Substitutions in a minibinder against a HEPN domain-containing protein

The target is a HEPN domain-containing protein from Actinomycetes: MVLQVGVRALQKRRDQLRDSAESVDSDDALGDVATVCLLLFYAAECGLKERLLVRQGRRDSAAMEATHDLRKLAKELRLPRVMGARLDRLQSCRMNPPMRGSVALADLHQAWRYGAKLDSADEKEAQEALRALISWCEQD

The starting minibinder is: MSVREEVEFILKKNKKKFSKKLLKLIKNLFSDDDDKGFVDTEDIYDIVLRILRRYLEYVERKEREES

In silico complex, binder last:
Amino acid sequence: MVLQVGVRALQKRRDQLRDSAESVDSDDALGDVATVCLLLFYAAECGLKERLLVRQGRRDSAAMEATHDLRKLAKELRLPRVMGARLDRLQSCRMNPPMRGSVALADLHQAWRYGAKLDSADEKEAQEALRALISWCEQD
Amino acid sequence: MSVREEVEFILKKNKKKFSKKLLKLIKNLFSDDDDKGFVDTEDIYDIVLRILRRYLEYVERKEREES
């Protein structure tokens, strides 16, 4: 059906980006947490946008706001409470000394692009939360 | 020079240094279909640039270890 074209493209893109993240994660020559997290971030974004299109019965993403705010997308989808709480914890990912401050989920992709050094526990939680979010998009 | 132009330059100048596995990974990051998704091609080029730079650093390090 014509209504499903944007949905199928987003599903395919989600899967391509997730699979690429796993390839990078498993390869010693490429092993780079920031690259893995960037790919997972965009995979999750595609997944959330796909779920919004399906819920709204939209044909494609043309009218959808161009946003990287995964929490905003997830809030509109009314994710399970446990997942919402997990994303809330990502609103304040700490940066490693000597840098100061924290990075919100909406800005994590820029932090990873710029090579910001994040607290390893917060970064690990962000990676795991992104994987969980992608899995939720696939099952819902 | 745009990110896209930089990626293309690096690939052209260093193609023999990149493994077939890496080149396949990079090719797969760009959609086969008309990509109408929310991830801009420029965002993909940023990721690819990062991958290529890290791989070149890896190869350079291995060459130093062998010299």
């Amino acid at each position: 059906m014509v209504l499903q074209v944007g949905v199928r493209a987003l599903q395919k893109r989600r899967d391509q980006l997730r699979d690429s993240a796993e390839s990078v994660d498993s390869d010693d020559a490429l092993g780079d947490v920031a690259t893995v997290c960037l790919l997972l971030f965009y995979a999750a974004e595609c997944g959330l946008k796909e779920r919004l299109l399906v819920r709204q019965g939209r044909r494609d993403s043309a009218a959808m706001e161009a946003t990287h705010d995964l929490r905003k997308l997830a809030k509109e989808l009314r994710l399970p409470r446990v997942m919402g709480a997990r994303l809330d914890r990502l609103q304040s990912c700490r940066m490693n000394p000597p840098m100061r401050g924290s990075v919100a989920l909406a800005d994590l992709h820029q932090a990873w692009r710029y090579g910001a050094k994040l607290d390893s526990a917060d970064e690990k939680e962000a990676q795991e939360a992104l994987r969980a979010l992608i899995s939720w998009c696939e099952q819902d | 020079m745009s990110v896209r132009e930089e990626v293309e330059f690096i690939l052209k100048k260093n193609k023999k240094k990149f493994s077939k596995k890496l080149l396949k990974l990079i090719k797969n990051l760009f959609s086969d279909d008309d990509d109408k998704g929310f991830v801009d091609t420029e965002d993909i080029y940023d990721i690819v640039l990062r991958i290529l730079r890290r791989y070149l650093e890896y190869v350079e390090r291995k060459e130093r270890e062998e010299s």

All structures and changes in binding described here are computed predictions, not measurements.

1. Are D33P and I51Y likely to harm binding, given that the binder's loop residue D33 forms a salt bridge with target K12 and its I51, in helix 3, rests on target T35? Yes, they are likely very harmful, and the starting design remains the parent, the best so far. No reliable bound structure emerges. Proline removes a charge and tyrosine may crowd the interface, but either could be responsible.

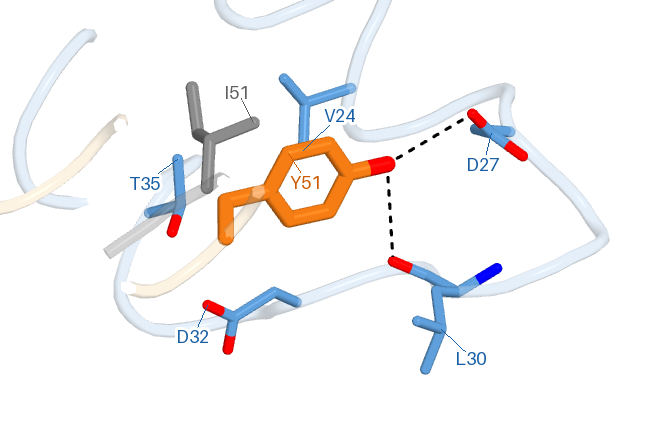
I51Y beside target V24, L30 and T35, with the old side chain gray, the new one orange and target residues blue. Dashes in these pictures mark polar contacts in a single prediction; a bond that most other predictions lack is treated as absent in the text.

2. In binder helix 2, K21 forms a salt bridge with target D27, and F30 grazes target R13. Could K21E and F30Y boost affinity? No, predicted binding stays about level, and the parent is kept. E21 has no lasting partner, Y30 still grazes R13, and binder F38 leaves target M64. The lost salt bridge seems to contribute little.

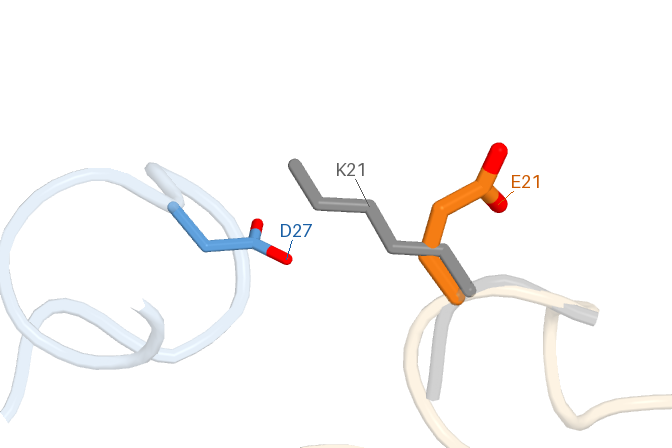
K21E shown with target D27.

3. The binder's loop residue F38 lies against target L10, K49 and M64, while its R54, in helix 3, pairs with target D32. With F38G and R54K, would the binder hold on more firmly? No, it is predicted to hold about as firmly, so neither is kept. G38 only brushes target L10, E45 and C46, and K54 meets D32 without a salt bridge. Apparently neither the ring nor that bridge is essential.

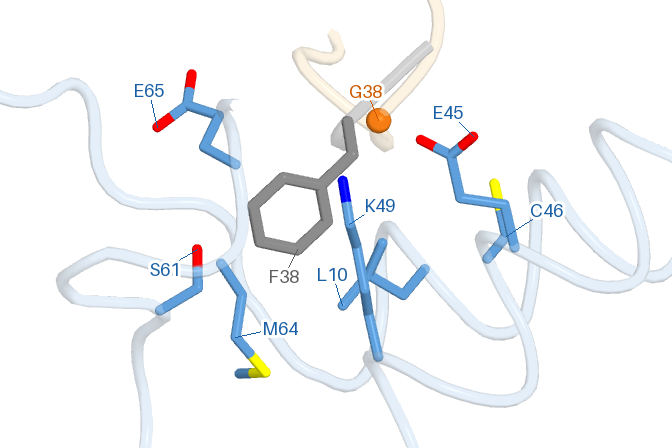
F38G among target L10, E45, C46, K49 and M64.

4. How do I51A and R54Q, replacing the binder residues that rest on target T35 and D32, affect the favourability of binding? It is predicted to go down, and the parent stands. A51 only skims target L30, and Q54 makes faint contact with target A29 and D32. Thinner packing along helix 3 is a plausible cause, though the two effects cannot be separated.

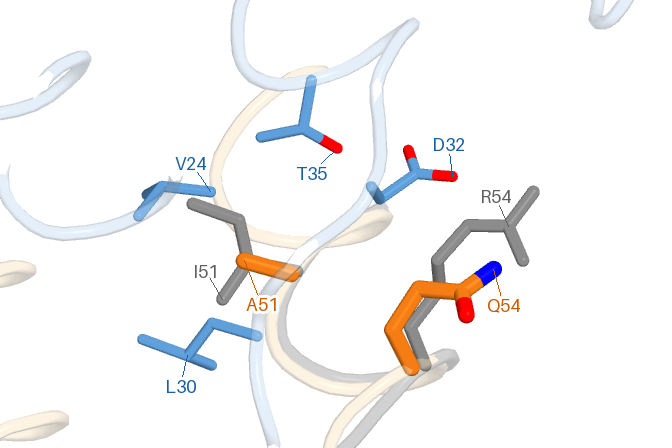
I51A and R54Q facing target V24, L30, D32 and T35.

5. Binder G37, in the loop, has no stable contact, while I47, in helix 3, nestles against target L38, L39 and Y42. How would G37L and I47M change the interaction? They are predicted to weaken it and are dropped. L37 reaches target A9 and M47 keeps the same partners, so the contacts do not explain the loss.

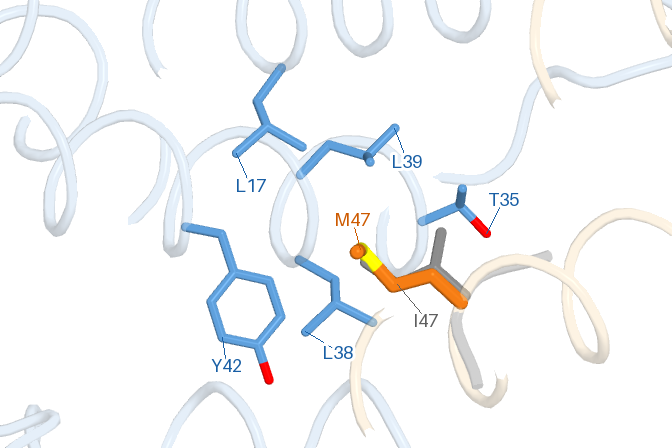
I47M against target L38, L39 and Y42.

6. In helix 3, binder R50 forms a salt bridge with target D32 and a hydrogen bond with target T35, which binder I51 also touches. Are R50S and I51W likely to harm binding? Yes, the predicted harm is large, and the parent stays. The binder can no longer be placed with confidence. As in round 1, a bulky ring at position 51 may not fit, although serine also gives up arginine's reach and charge.

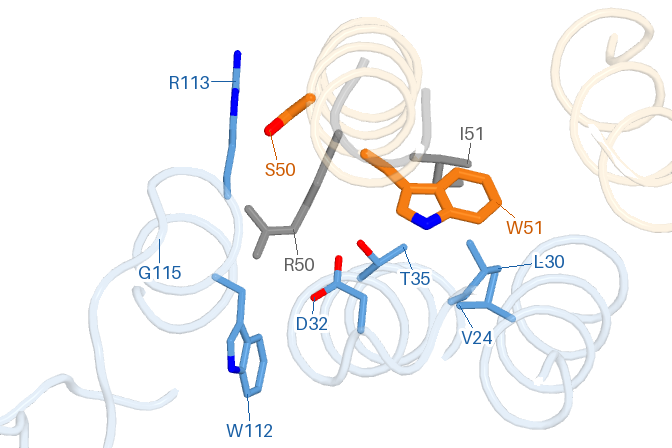
R50S and I51W near target L30, D32, T35 and W112.

7. In helix 2, binder L25 and L29 both lean on target S20, and the L29 backbone hydrogen-bonds to target R13. Could L25A and L29F boost affinity? No, they likely reduce it, and neither is retained. F29 keeps those contacts and adds target V24 and L39, but A25 merely brushes target L30, and binder F38 loses target M64. The added ring may not make up for the missing leucine, or may itself fit poorly.

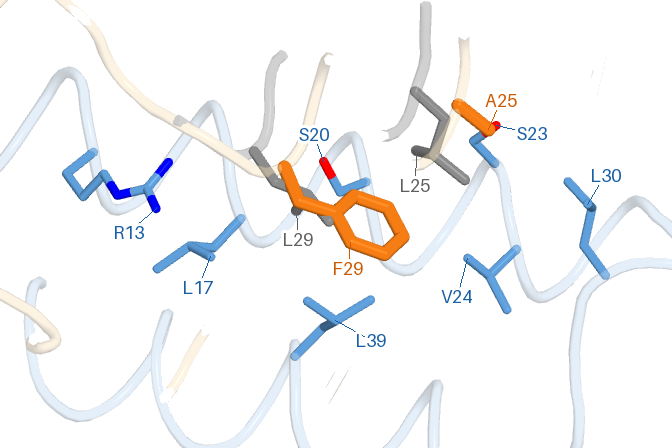
L25A and L29F with target R13, S20, V24, L30 and L39.

8. If D33V and R50M replace the binder residues that form salt bridges with target K12 and D32, does the binder hold on more firmly? No, its predicted hold is weaker, and the parent is unchanged. V33 grazes target R13, and M50 lies against target T35 and L38. Among other shifts, binder S31 gains a hydrogen bond to target Q16, but the new contacts probably do not repay the lost charge pairs.

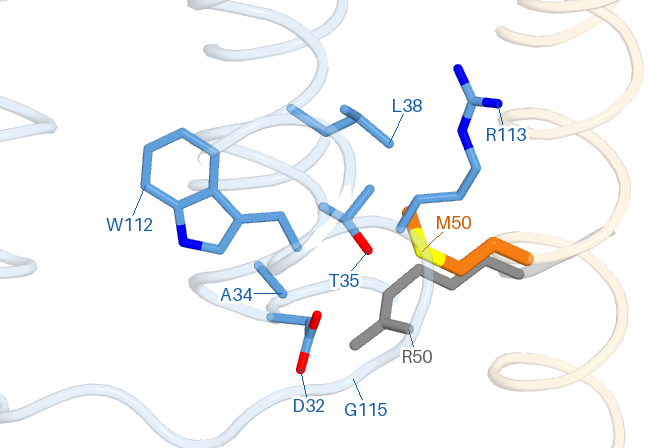
R50M beside target D32, T35 and L38.

9. Binder L22, in helix 2, touches target L30, while binder D35, in the loop, has no regular partner. How is the favourability of binding affected by L22Y and D35E? It is predicted to be essentially unaffected, so the parent remains. Y22 still meets L30, E35 stays free, and binder F38 loses target M64. Position 22 appears to have room for a ring without profiting from it.

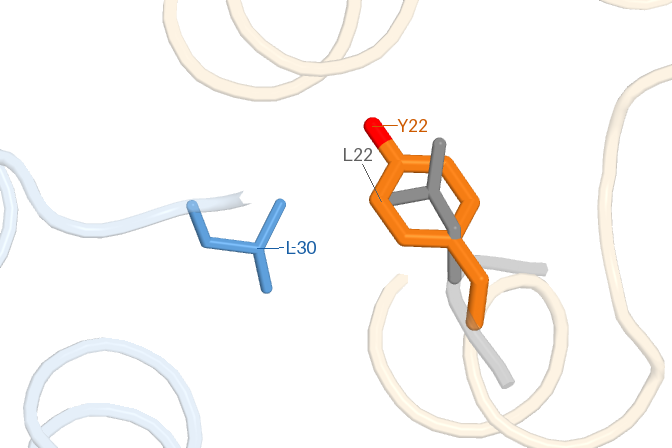
L22Y next to target L30.

10. In helix 3, binder D43 rests on target Y42 and pairs with target R113, while binder R50 pairs with target D32. How would D43N and R50E change the interaction? They are predicted to weaken it greatly and are discarded. No dependable complex is modelled. Neutralising position 43 and placing an acid near target D32 would be expected to spoil both salt bridges.

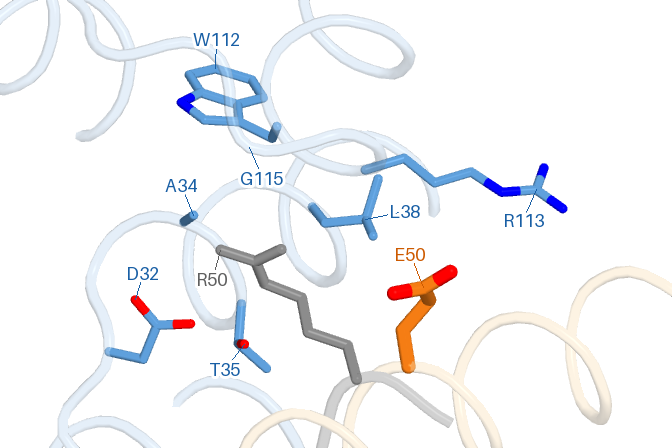
R50E among target D32, T35, W112 and R113.

11. Are F30R and D43E likely to harm binding, when binder F30 only skims target R13 and binder D43 engages target Y42 and R113? No, they are likely beneficial, and this design becomes the parent. R30 makes no lasting contact, whereas E43 keeps both partners and adds a hydrogen bond to target H68. Binder R54 gains one to the backbone of target L30, and binder F38 loses target M64. Glutamate's longer reach may help, but an indirect contribution from R30 cannot be excluded.

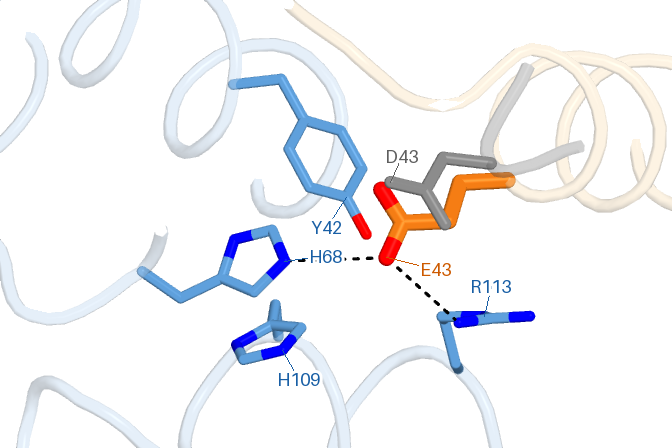
D43E with target Y42, H68 and R113.

12. Binder N28, in helix 2, lightly touches target R13 and Q16, and binder Y55, in helix 3, covers the target's loop residues A29 and L30. Could N28Y and Y55I boost affinity? No, they likely reduce it sharply, and the round 11 parent stays. The bound arrangement becomes uncertain. Isoleucine may cover that loop less well than a broad ring, or Y28 may crowd the target helix.

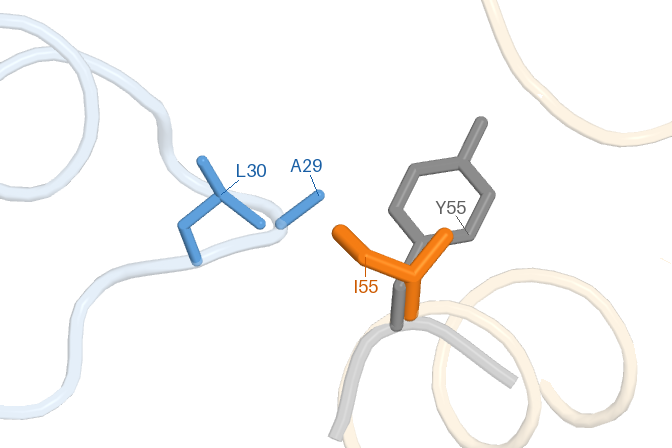
Y55I beside target A29 and L30.

13. Binder N28 sits at the edge of target R13 and Q16, and binder F38 now rests on target A9 and L10. With N28K and F38Y, would the binder hold on more firmly? No, the predicted hold is about the same, and the parent is kept. K28 lies along target Q16, and Y38 meets target L10 and S61. Binder E43 gains a hydrogen bond to target Y42, and binder R54 trades its bond to target L30 for a salt bridge with target D32. These contacts seem roughly equivalent to the old ones.

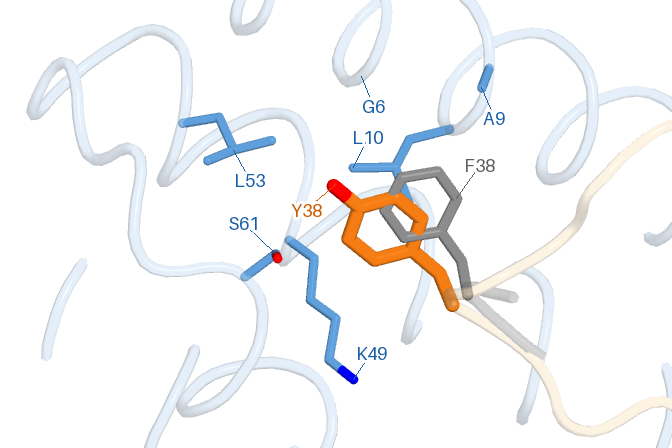
F38Y near target A9, L10 and S61.

14. Binder L29 contacts target R13 and S20, while binder R54 hydrogen-bonds to the backbone of target L30 and G31 and lies against target D32. How do L29K and R54T affect the favourability of binding? It is predicted to fall steeply, so neither is kept. No trustworthy bound structure results. Lysine may bring charge to a spot that suits a nonpolar group, and threonine is probably too short to reach the target loop.

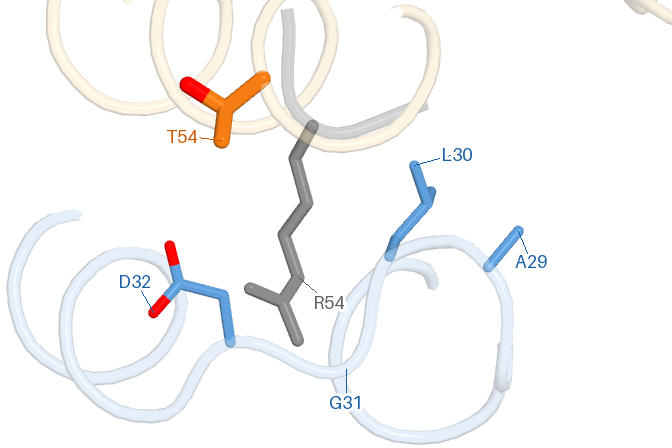
R54T, with the variant laid onto the parent's pose, beside target L30, G31 and D32.

15. In the binder's loop, G37 has no settled contact and F38 leans on target A9 and L10. How would G37P and F38I change the interaction? They are predicted to strengthen it, giving a new parent. P37 has no regular partner either, but I38 adds target R13 to the earlier contacts. The binder's N28 backbone and its own D32 also engage R13, and binder E43 hydrogen-bonds to target Y42. Proline and a branched side chain may settle the loop into a useful shape, though neither is tested alone.

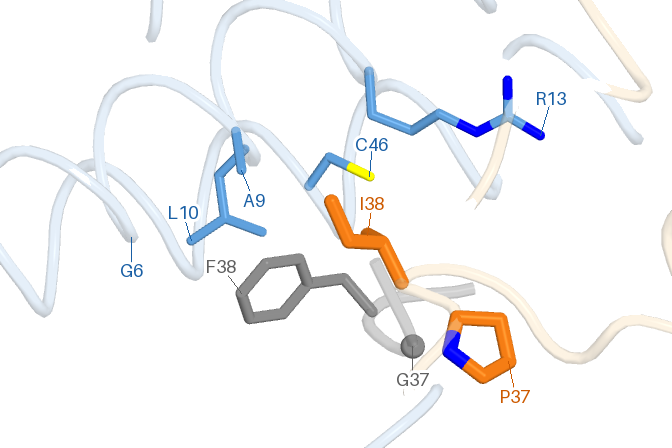
G37P and F38I with target A9, L10 and R13.

16. Binder P37 makes no consistent contact, while binder R54 hydrogen-bonds to the backbone of target G31 and rests on target D32. Are P37Y and R54K likely to harm binding? Yes, they are likely harmful, and the parent stands. Y37 grazes target M64, K54 touches target D32 without the backbone bond, and binder D35 replaces binder D32 in pairing with target R13. Since R54K is tolerated in round 3, losing proline may matter more, although the parent differs there.

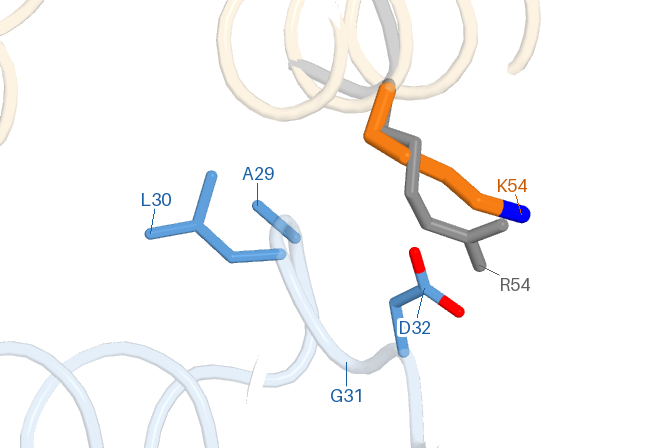
R54K against target A29, L30, G31 and D32.

The best design comes from round 15, carries the substitutions F30R, G37P, F38I and D43E, and is predicted to bind far better than the start: MSVREEVEFILKKNKKKFSKKLLKLIKNLRSDDDDKPIVDTEEIYDIVLRILRRYLEYVERKEREES

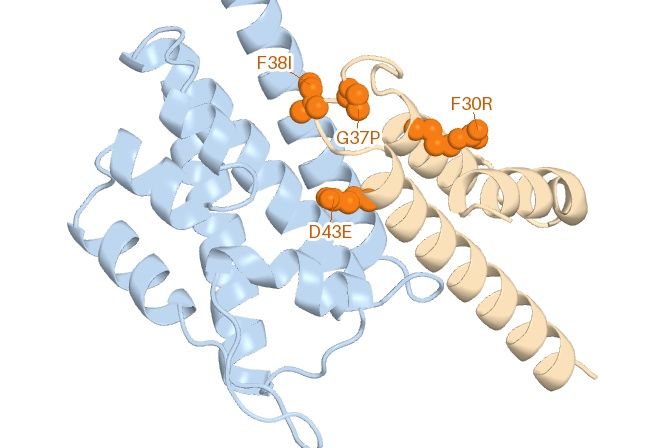
The final complex, with the target pale blue, the binder pale orange and the side chains that differ from the start as orange spheres.

The predictions favour a binder whose helix 3 combines nonpolar packing with matched charges, although paired substitutions leave individual roles uncertain. Medium-sized, branched I47 and I51 fit against target T35, L38, L39 and Y42, while aromatic Y55 and Y58 cover the target loop at A29 and L30. The binder's acidic E43 and D46 pair with target R113, and its long, basic R50 and R54 reach target D32 and the target backbone.

In helix 2, the favoured design keeps L25 and L29 against target S20. Its loop carries P37 and I38, with I38 on target A9, L10 and R13 and binder D32 paired with that arginine. Binder positions 21, 22, 30, 35 and 38 appear tolerant of change. The predictions argue against large rings or alanine at position 51, removing or reversing the charge at 50, and short or neutral side chains at 54, and they suggest caution in replacing L25, L29, P37, I47 or Y55.